The target is a helix-turn-helix transcriptional regulator from Acidimicrobiia, possibly a single domain of it: MAKSDSPIGTSVEAHNEQRSARSHKFRETQERLRPFEEIARVVIMRRAELGLTQQELAERMSTTKSVVSRIESGQHRSGTDTLRRLAQALDGHAVIGFEFDSAQPTTPDLVRL

The starting binder is an antibody Fv with a heavy and a light chain: VH: EVKLLESGPGLVQPSQTLSLTCTVSGFSLSDYVVSWVRQPPGKGLEWIAAIYVLEEKKYNSALKSRLSINRDTSKSQVFLKMNSLQTEDTAIYFCTRFDMPTGIFYWGPGTMVTVSS VL: DIQMTQSPPSLSASLGDKVTITCQASQDISNRLAWYQQKPGKAPRQLIRYASTLELGTPSRFSGSGSGRDFSFSISNVASEDIASYYCLQYDEPFTFGAGTKLEIK

Computed backbone of the complex, before any changes:
């Protein structure tokens, strides 16, 4: 008896294709957010070093606690103005840099925001 | 010198939309929180809306469905709209600047809005 | 919204008295509370920020205390120029005034 695998396999294959498409979209979203997840971890650590609550950080930035919480989730993009204010509020400066592919070791080019 | 100046229609009819403008000078709107506060005649102060430096907007929950706050930083103006006016919305409307790090407020002189048929 | 319960709604005092006004927040607001004085026909004047820090020009007979949810404001040696309404303002999230206290001198 043809089994079981042909109709079940077709259903399973269609199910897997649907799951794979959703997984691909999820991964693309995660890749675009990965820098902000890394930034969020740095922000959380630095805020803890300074002994600040989320509310106290928000005060330094003249924004709300909900904005700080959103940044620290790593699930939202932040613009350059937000990153500059964030760094200043954490007693620092935001920098952006470029690293170019090279056969020789180089230091990144850094620009202060 | 920090200054805030409210302007508005003075007299409006029930069901109409209130439009208020706060024109500021001596500071950048991109650096400070601006709020609207009202006071009905003979009654207490009521905070109604604020716009924060990173554009987050907050509203008094009892009024939220009727309110909209916006700003134009290049014109140094903050705007308040309130829909579906009723006579209970008659009040002096104040614009304030809040310096969150220090806890200091600056106030405009207020503008009277009368809602009457 | 954070609720601010201010007591009493009105107060009658003799010159030289000490009076106390209280505000209670519906949640912990740390010390993010201001006190305002408003004389009839005038804009409000901020007297105290951060619960206890006097604004420049606030006479030292005014004081504030408290943290968390319970706050007090006191006037020592009440003077005739202290006839006004007094309001607390929480500015933790986002802003809420107390209902006010009207001070009269008998």
């Amino acid at each position: 008896m043809a089994k079981s695998d042909s109709p079940i396999g077709t259903s399973v294959e269609a199910h897997n294709e649907q799951r794979s498409a959703r997984s691909h979209k999820f991964r693309e979203t995660q890749e675009r957010l990965r820098p902000f997840e890394e930034i969020a971890r740095v922000v959380i650590m630095r805020r803890a070093e300074l002994g600040l609550t989320q509310q106290e950080l928000a005060e330094r930035m003249s924004t709300t606690k909900s904005v700080v919480s959103r940044i620290e989730s790593g699930q939202h993009r932040s613009g350059t103005d937000t990153l500059r204010r964030l760094a200043q509020a954490l007693d620092g400066h935001a920098v952006i840099g470029f690293e170019f592919d090279s056969a020789q070791p180089t230091t990144p080019d850094l620009v202060r925001l | 010198e920090v200054k805030l100046l409210e302007s508005g229609p003075g007299l409006v009819q029930p069901s109409q939309t209130l439009s208020l403008t706060c024109t500021v000078s001596g500071f950048s709107l991109s650096d400070y929180v601006v709020s609207w506060v009202r006071q009905p005649p003979g009654k207490g102060l009521e905070w109604i809306a604020a716009i924060y430096v990173l554009e987050e907007k907050k509203y008094n929950s009892a009024l939220k469905s009727r309110l909209s706050i916006n700003r134009d930083t290049s014109k140094s103006q903050v705007f308040l709209k309130m829909n579906s006016l009723q006579t209970e919305d008659t009040a002096i409307y104040f614009c304030t600047r809040f310096d969150m790090p220090t806890g200091i407020f600056y106030w405009g002189p207020g503008t009277m809005v009368t809602v009457s048929s | 919204d954070i609720q601010m319960t201010q007591s009493p709604p009105s107060l009658s005092a003799s010159l030289g008295d000490k009076v106390t006004i209280t505000c209670q927040a519906s949640q912990d607001i740390s010390n993010r509370l201001a006190w305002y004085q408003q004389k009839p026909g005038k804009a409000p004047r901020q007297l105290i920020r951060y619960a206890s820090t006097l604004e420049l020009g606030t006479p030292s007979r005014f004081s504030g205390s408290g943290s968390g949810r319970d706050f007090s404001f006191s006037i020592s040696n009440v003077a005739s120029e202290d006839i006004a309404s007094y309001y607390c303002l929480q500015y933790d999230e986002p802003f809420t005034f107390g209902a006010g206290t009207k001070l009269e001198i008998k």

The site centers on the target loop S62, T63 and T64, flanked by helical residues including Q55, E59, V67, T82 and R85. The heavy chain covers the loop and reaches R85, while the light chain meets Q55 and E59. Binder residues are labeled heavy or light and numbered sequentially along each chain, not by an antibody scheme; residues with no chain label are the target's.

Every structure here is a computed model, and every binding outcome is a prediction, not a measurement. Each mutant is built from the incumbent, the best design so far, and compared with it.

Does the heavy L54V mutant lose predicted affinity for the target? Yes, it does, and the starting design remains the incumbent. Heavy L54, in CDR-H2, rests against T63 and T82, whereas the mutant has no reliable modeled placement. Valine is shorter and branches next to the backbone, so it may fail to reach the surface that leucine covers.

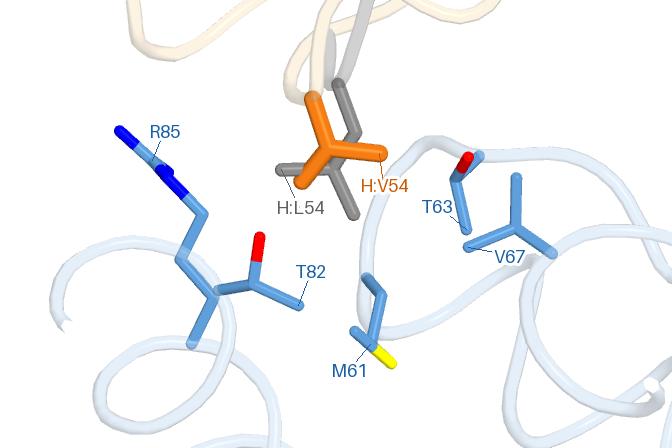
Heavy L54V near target T63, T82 and R85, with the old side chain gray, the new one orange and the target's residues blue. In every panel, a dashed line is a polar contact in that particular model; only those that persist from model to model count as bonds in the text.

Predict the consequence of heavy Y52F and heavy V53I for target engagement. Probably weaker engagement, so neither is kept. In CDR-H2, heavy Y52 lies against T63 and T64, while heavy V53 touches S62 and R85 and makes a backbone-to-backbone hydrogen bond with S62. The mutant's position on the target is uncertain. Losing a hydroxyl beside polar threonines or adding a carbon in a close fit could each be responsible.

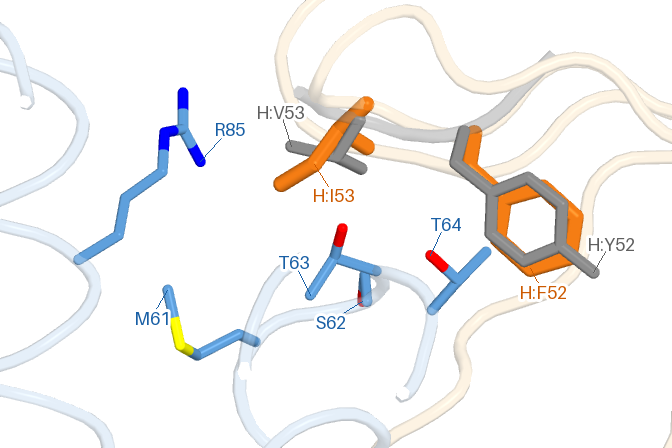
Heavy Y52F and V53I beside target S62, T63, T64 and R85.

Would heavy E56D with light E93D make the binder better? Probably, yes, and this mutant becomes the incumbent. Heavy E56 in CDR-H2 hydrogen-bonds to T64 and S66. Aspartate gives up S66 but bonds to T63, T64 and the T64 backbone, still touching V67. The shorter side chain appears to hold its carboxylate where the loop offers several donors. Light position 93, in CDR-L3, has no lasting contact either way, so the heavy substitution is the likelier cause, though it is not tested alone.

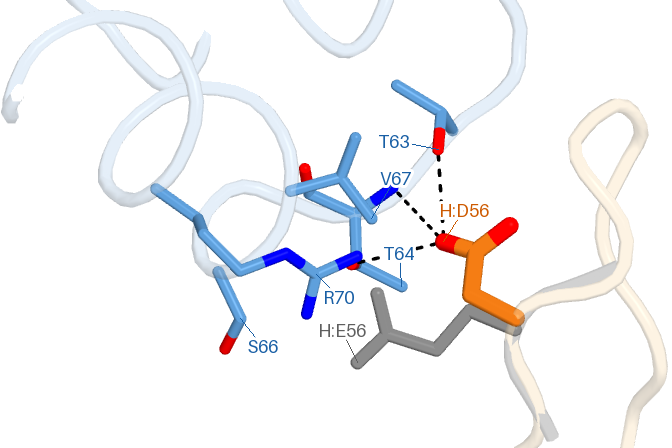
Heavy E56D among target T63, T64, S66 and V67.

Up, down or flat: how do light R32E and light D92I affect modeled binding? Sharply down, and the incumbent stands. Light R32 in CDR-L1 lies against Q55 and E59 and forms a salt bridge with E59; light D92 in CDR-L3 only grazes Q55. No dependable complex emerges for the mutant. Replacing arginine with an acid that would repel E59 is a plausible cause, but the isoleucine may contribute.

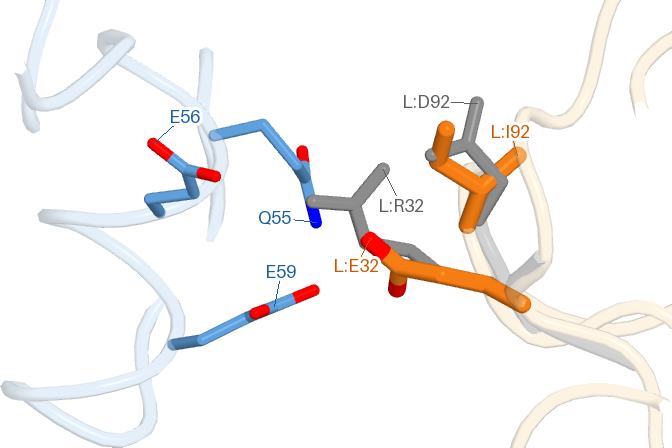
Light R32E and D92I, laid onto the incumbent's pose, near target Q55, E56 and E59.

What does heavy Y52T do to predicted binding? It weakens it greatly and is discarded. The tyrosine ring covers T63 and T64, and with threonine the binder has no convincing placement. Threonine retains a hydroxyl but has neither the reach nor the flat face of the ring, which suggests that this packing matters.

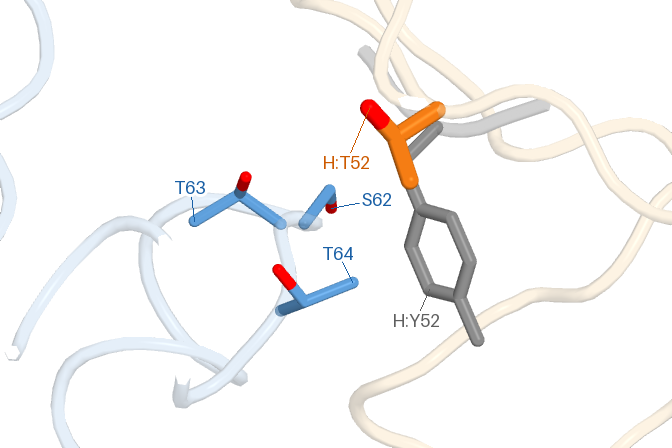
Heavy Y52T, laid onto the incumbent's pose, beside target S62, T63 and T64.

Is the mutant with heavy D31L and heavy V53F expected to lose affinity? Yes, a great deal, so both are dropped. Heavy D31 in CDR-H1 forms a salt bridge with R85, which leucine cannot do. Phenylalanine is much bulkier than heavy V53 and could disturb its backbone bond to S62. The mutant's pose is unresolved, and either substitution could be the reason.

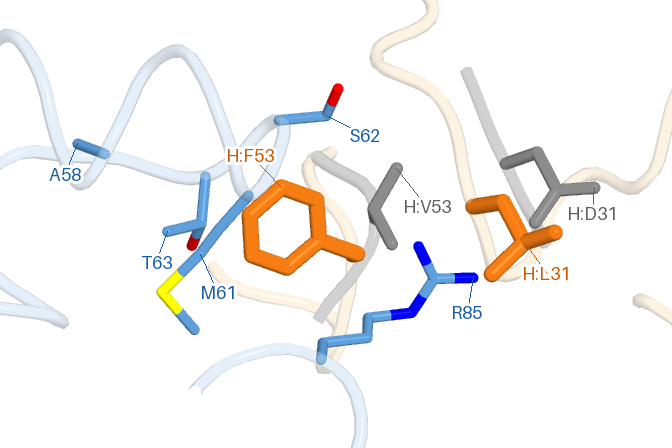
Heavy D31L and V53F, laid onto the incumbent's pose, near target S62, T63 and R85.

Predict how heavy S30D and heavy M100Y change engagement. Probably much weaker engagement, leaving the incumbent in place. Heavy S30 in CDR-H1 bonds to R85 through its backbone, and heavy M100 in CDR-H3 fits against E59, S62 and T63. The mutant yields no trustworthy arrangement. A rigid ring may not fit where flexible methionine does, or a second acid beside heavy D31 may unsettle that loop.

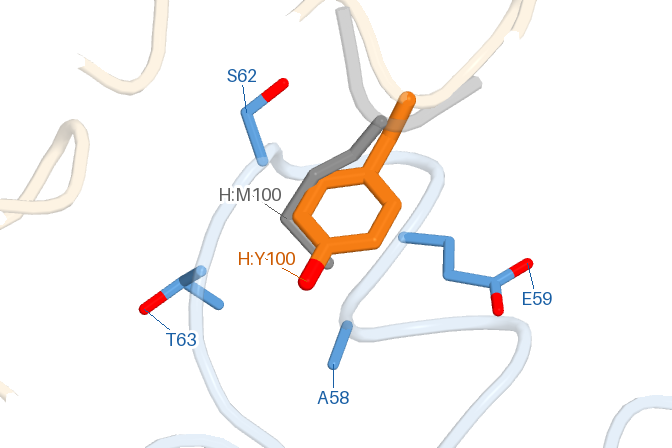
Heavy M100Y near target A58, E59, S62 and T63.

Would heavy D56S with heavy K58G improve the binder? Probably not; it looks about the same, and neither is adopted. Serine bonds to and touches T64, but lacks aspartate's links to T63, V67 and the T64 backbone. Glycine removes the contact that heavy K58, also in CDR-H2, makes with T64.

Elsewhere, heavy L54 leaves T63 and light R32 leaves Q55, while heavy V53 gains a backbone hydrogen bond to T63 and heavy P101 meets R60. These gains may offset the losses. In this combination, at least, neither the acid nor the lysine is essential.

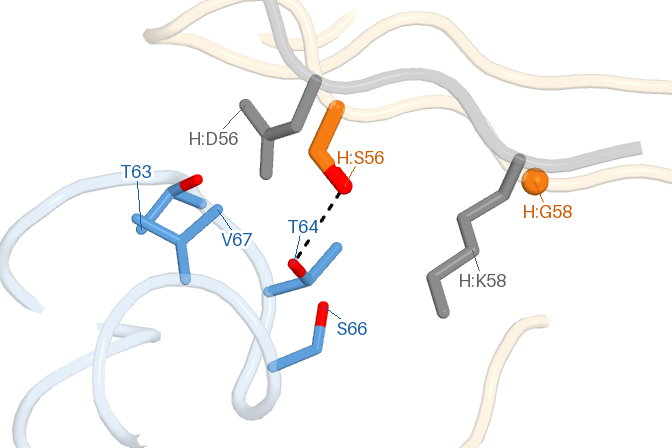
Heavy D56S and K58G beside target T63, T64, S66 and V67.

Does predicted binding go up, go down or stay flat with heavy D56K? Far down, so aspartate stays. Its hydrogen bonds to T63 and T64 give way to a complex that cannot be modeled with confidence. Glutamate, aspartate and serine can all accept hydrogen bonds. Lysine's long, positive side chain only donates them, and seems a poor match for this loop.

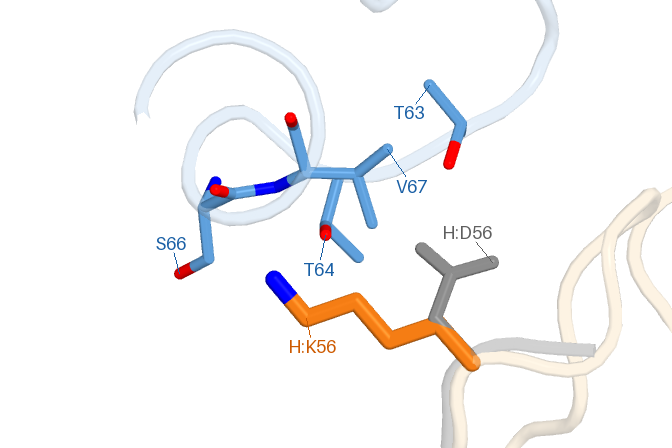
Heavy D56K, laid onto the incumbent's pose, near target T63, T64, S66 and V67.

What is heavy Y52K expected to do to binding? It should weaken it severely, and tyrosine is retained. The ring's packing on T63 and T64 is replaced by no well-defined fit. Lysine has length, but it is narrow, flexible and charged. Together with the threonine result, this points to a need for a broad aromatic surface.

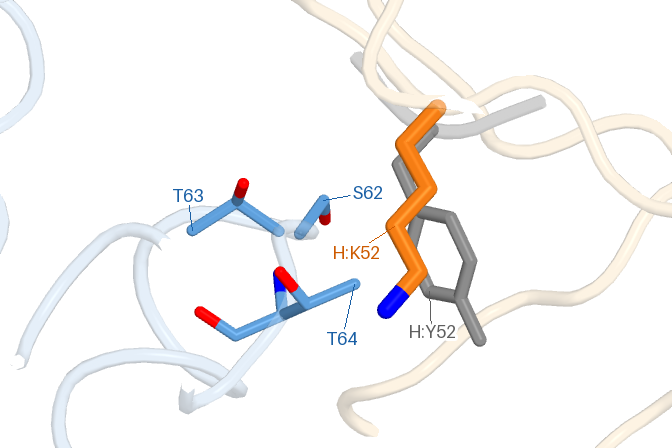
Heavy Y52K, laid onto the incumbent's pose, beside target S62, T63 and T64.

Does combining heavy L54T and heavy D56N cost modeled affinity? Yes, heavily, and the incumbent is unchanged. Leucine's contacts with T63 and T82 and aspartate's bonds to the loop are both at stake, and the mutant finds no clear pose. Threonine is short and branched like the valine that fared worse at heavy 54. Asparagine trades an acceptor oxygen for a donor group, but its share of the loss is unknown.

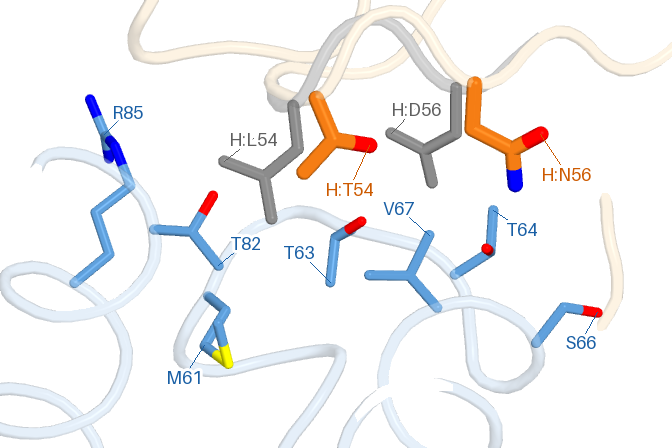
Heavy L54T and D56N, laid onto the incumbent's pose, near target T63, T64, V67 and T82.

Predict the effect of light D92L on engagement. Probably stronger engagement, making this the new incumbent. Where aspartate only brushes Q55, leucine packs against it and forms a hydrogen bond to it through the binder's backbone. Light R32 stops packing on Q55 and E59 but keeps its salt bridge. Leucine seems to offer Q55 a better surface, and removing an acid near E56 and E59 may also ease repulsion.

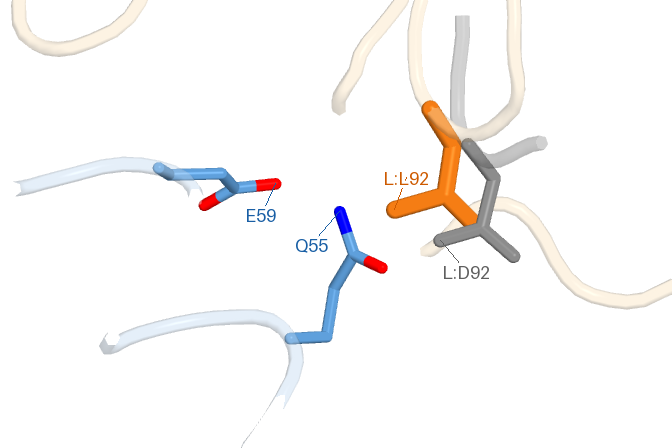
Light D92L beside target Q55 and E59.

Would light P94G and light F95S make a better binder? Probably, yes, and both pass into the incumbent. Neither CDR-L3 position keeps up a contact with the target before or after, so the contacts do not explain the gain. Smaller, more flexible residues might let the loop carrying light L92 settle differently, but that is conjecture.

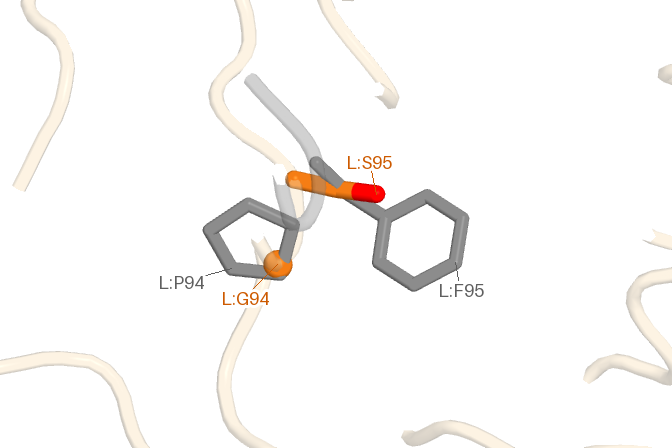
Light P94G and F95S, with no target residue close enough to be drawn.

Up, down or flat: what do heavy D31E and light E55L mean for computed binding? Flat, so they are not carried forward. Glutamate preserves the salt bridge to R85, whose long side chain can presumably accommodate either acid. Light position 55, in CDR-L2, makes no sustained contact as glutamate or leucine.

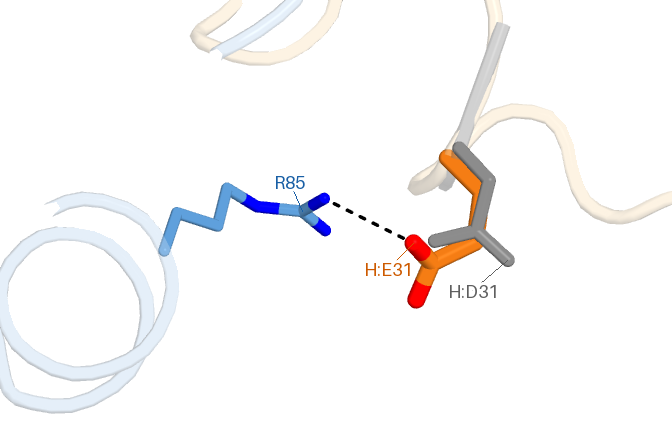
Heavy D31E with target R85.

What do heavy D31E and heavy I104L do to predicted binding? Nothing notable; it holds steady and the incumbent stays. The R85 salt bridge again survives, and heavy position 104 in CDR-H3 has no persistent contact with either side chain. At heavy 31, charge appears to matter more than exact length.

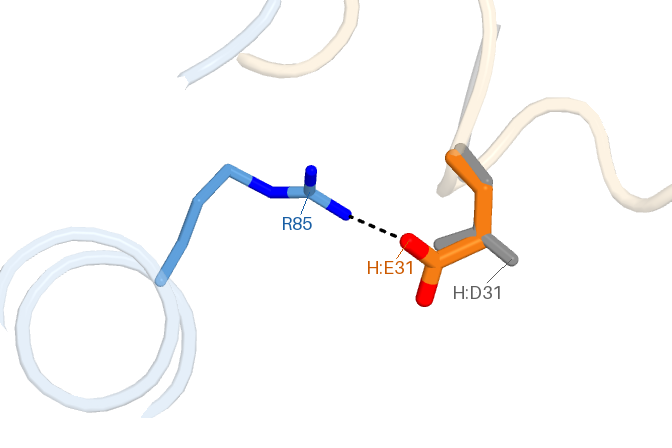
Heavy D31E next to target R85.

Is the mutant with heavy L54V and heavy K58Y predicted to lose affinity? Yes, by a wide margin, and it is set aside. In the incumbent, heavy L54 touches T63 and heavy K58 touches T64; the mutant has no credible docked position. Valine was already unfavorable on its own in the starting design. Tyrosine might add crowding near T64, though its effect is not isolated.

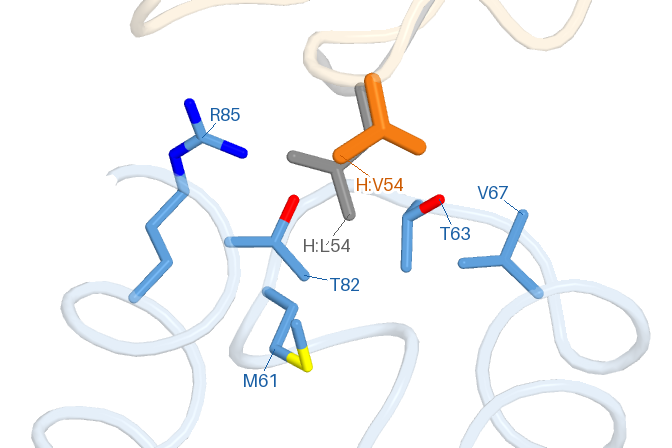
Heavy L54V near target T63, V67 and T82.

The best design overall carries heavy E56D and light D92L, E93D, P94G and F95S. It is predicted to bind far better than the start, with moderate confidence in the modeled interface.

Its sequence is: VH: EVKLLESGPGLVQPSQTLSLTCTVSGFSLSDYVVSWVRQPPGKGLEWIAAIYVLEDKKYNSALKSRLSINRDTSKSQVFLKMNSLQTEDTAIYFCTRFDMPTGIFYWGPGTMVTVSS VL: DIQMTQSPPSLSASLGDKVTITCQASQDISNRLAWYQQKPGKAPRQLIRYASTLELGTPSRFSGSGSGRDFSFSISNVASEDIASYYCLQYLDGSTFGAGTKLEIK

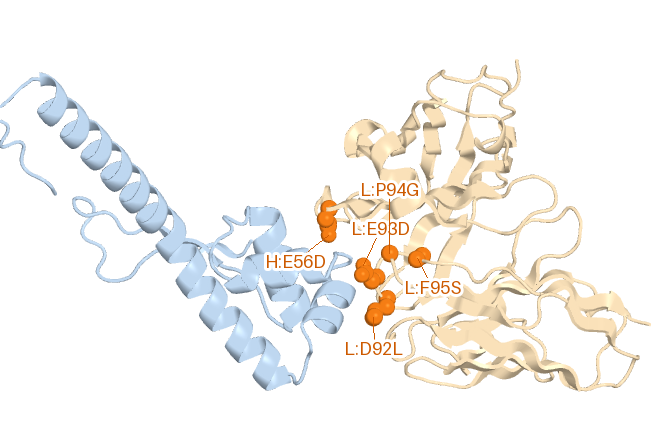
The final complex, with the target pale blue, the binder pale orange and the side chains that differ from the start as orange spheres.

For this target, the predictions favor a close fit around the S62 to T64 loop: tyrosine at heavy 52, compact valine at heavy 53, leucine at heavy 54, a short hydrogen-bond acceptor such as aspartate at heavy 56, and flexible methionine at heavy 100. On the flanks, they favor either acid at heavy 31 for R85, arginine at light 32 for E59, and leucine at light 92 against Q55. Glycine and serine at light 94 and 95 are favored as a pair, without touching the target.

They argue against threonine or lysine at heavy 52, short branched residues at heavy 54, and lysine at heavy 56. Extra bulk at heavy 53, 58 or 100 and loss of either flanking salt bridge also look risky, although that evidence comes only from paired substitutions.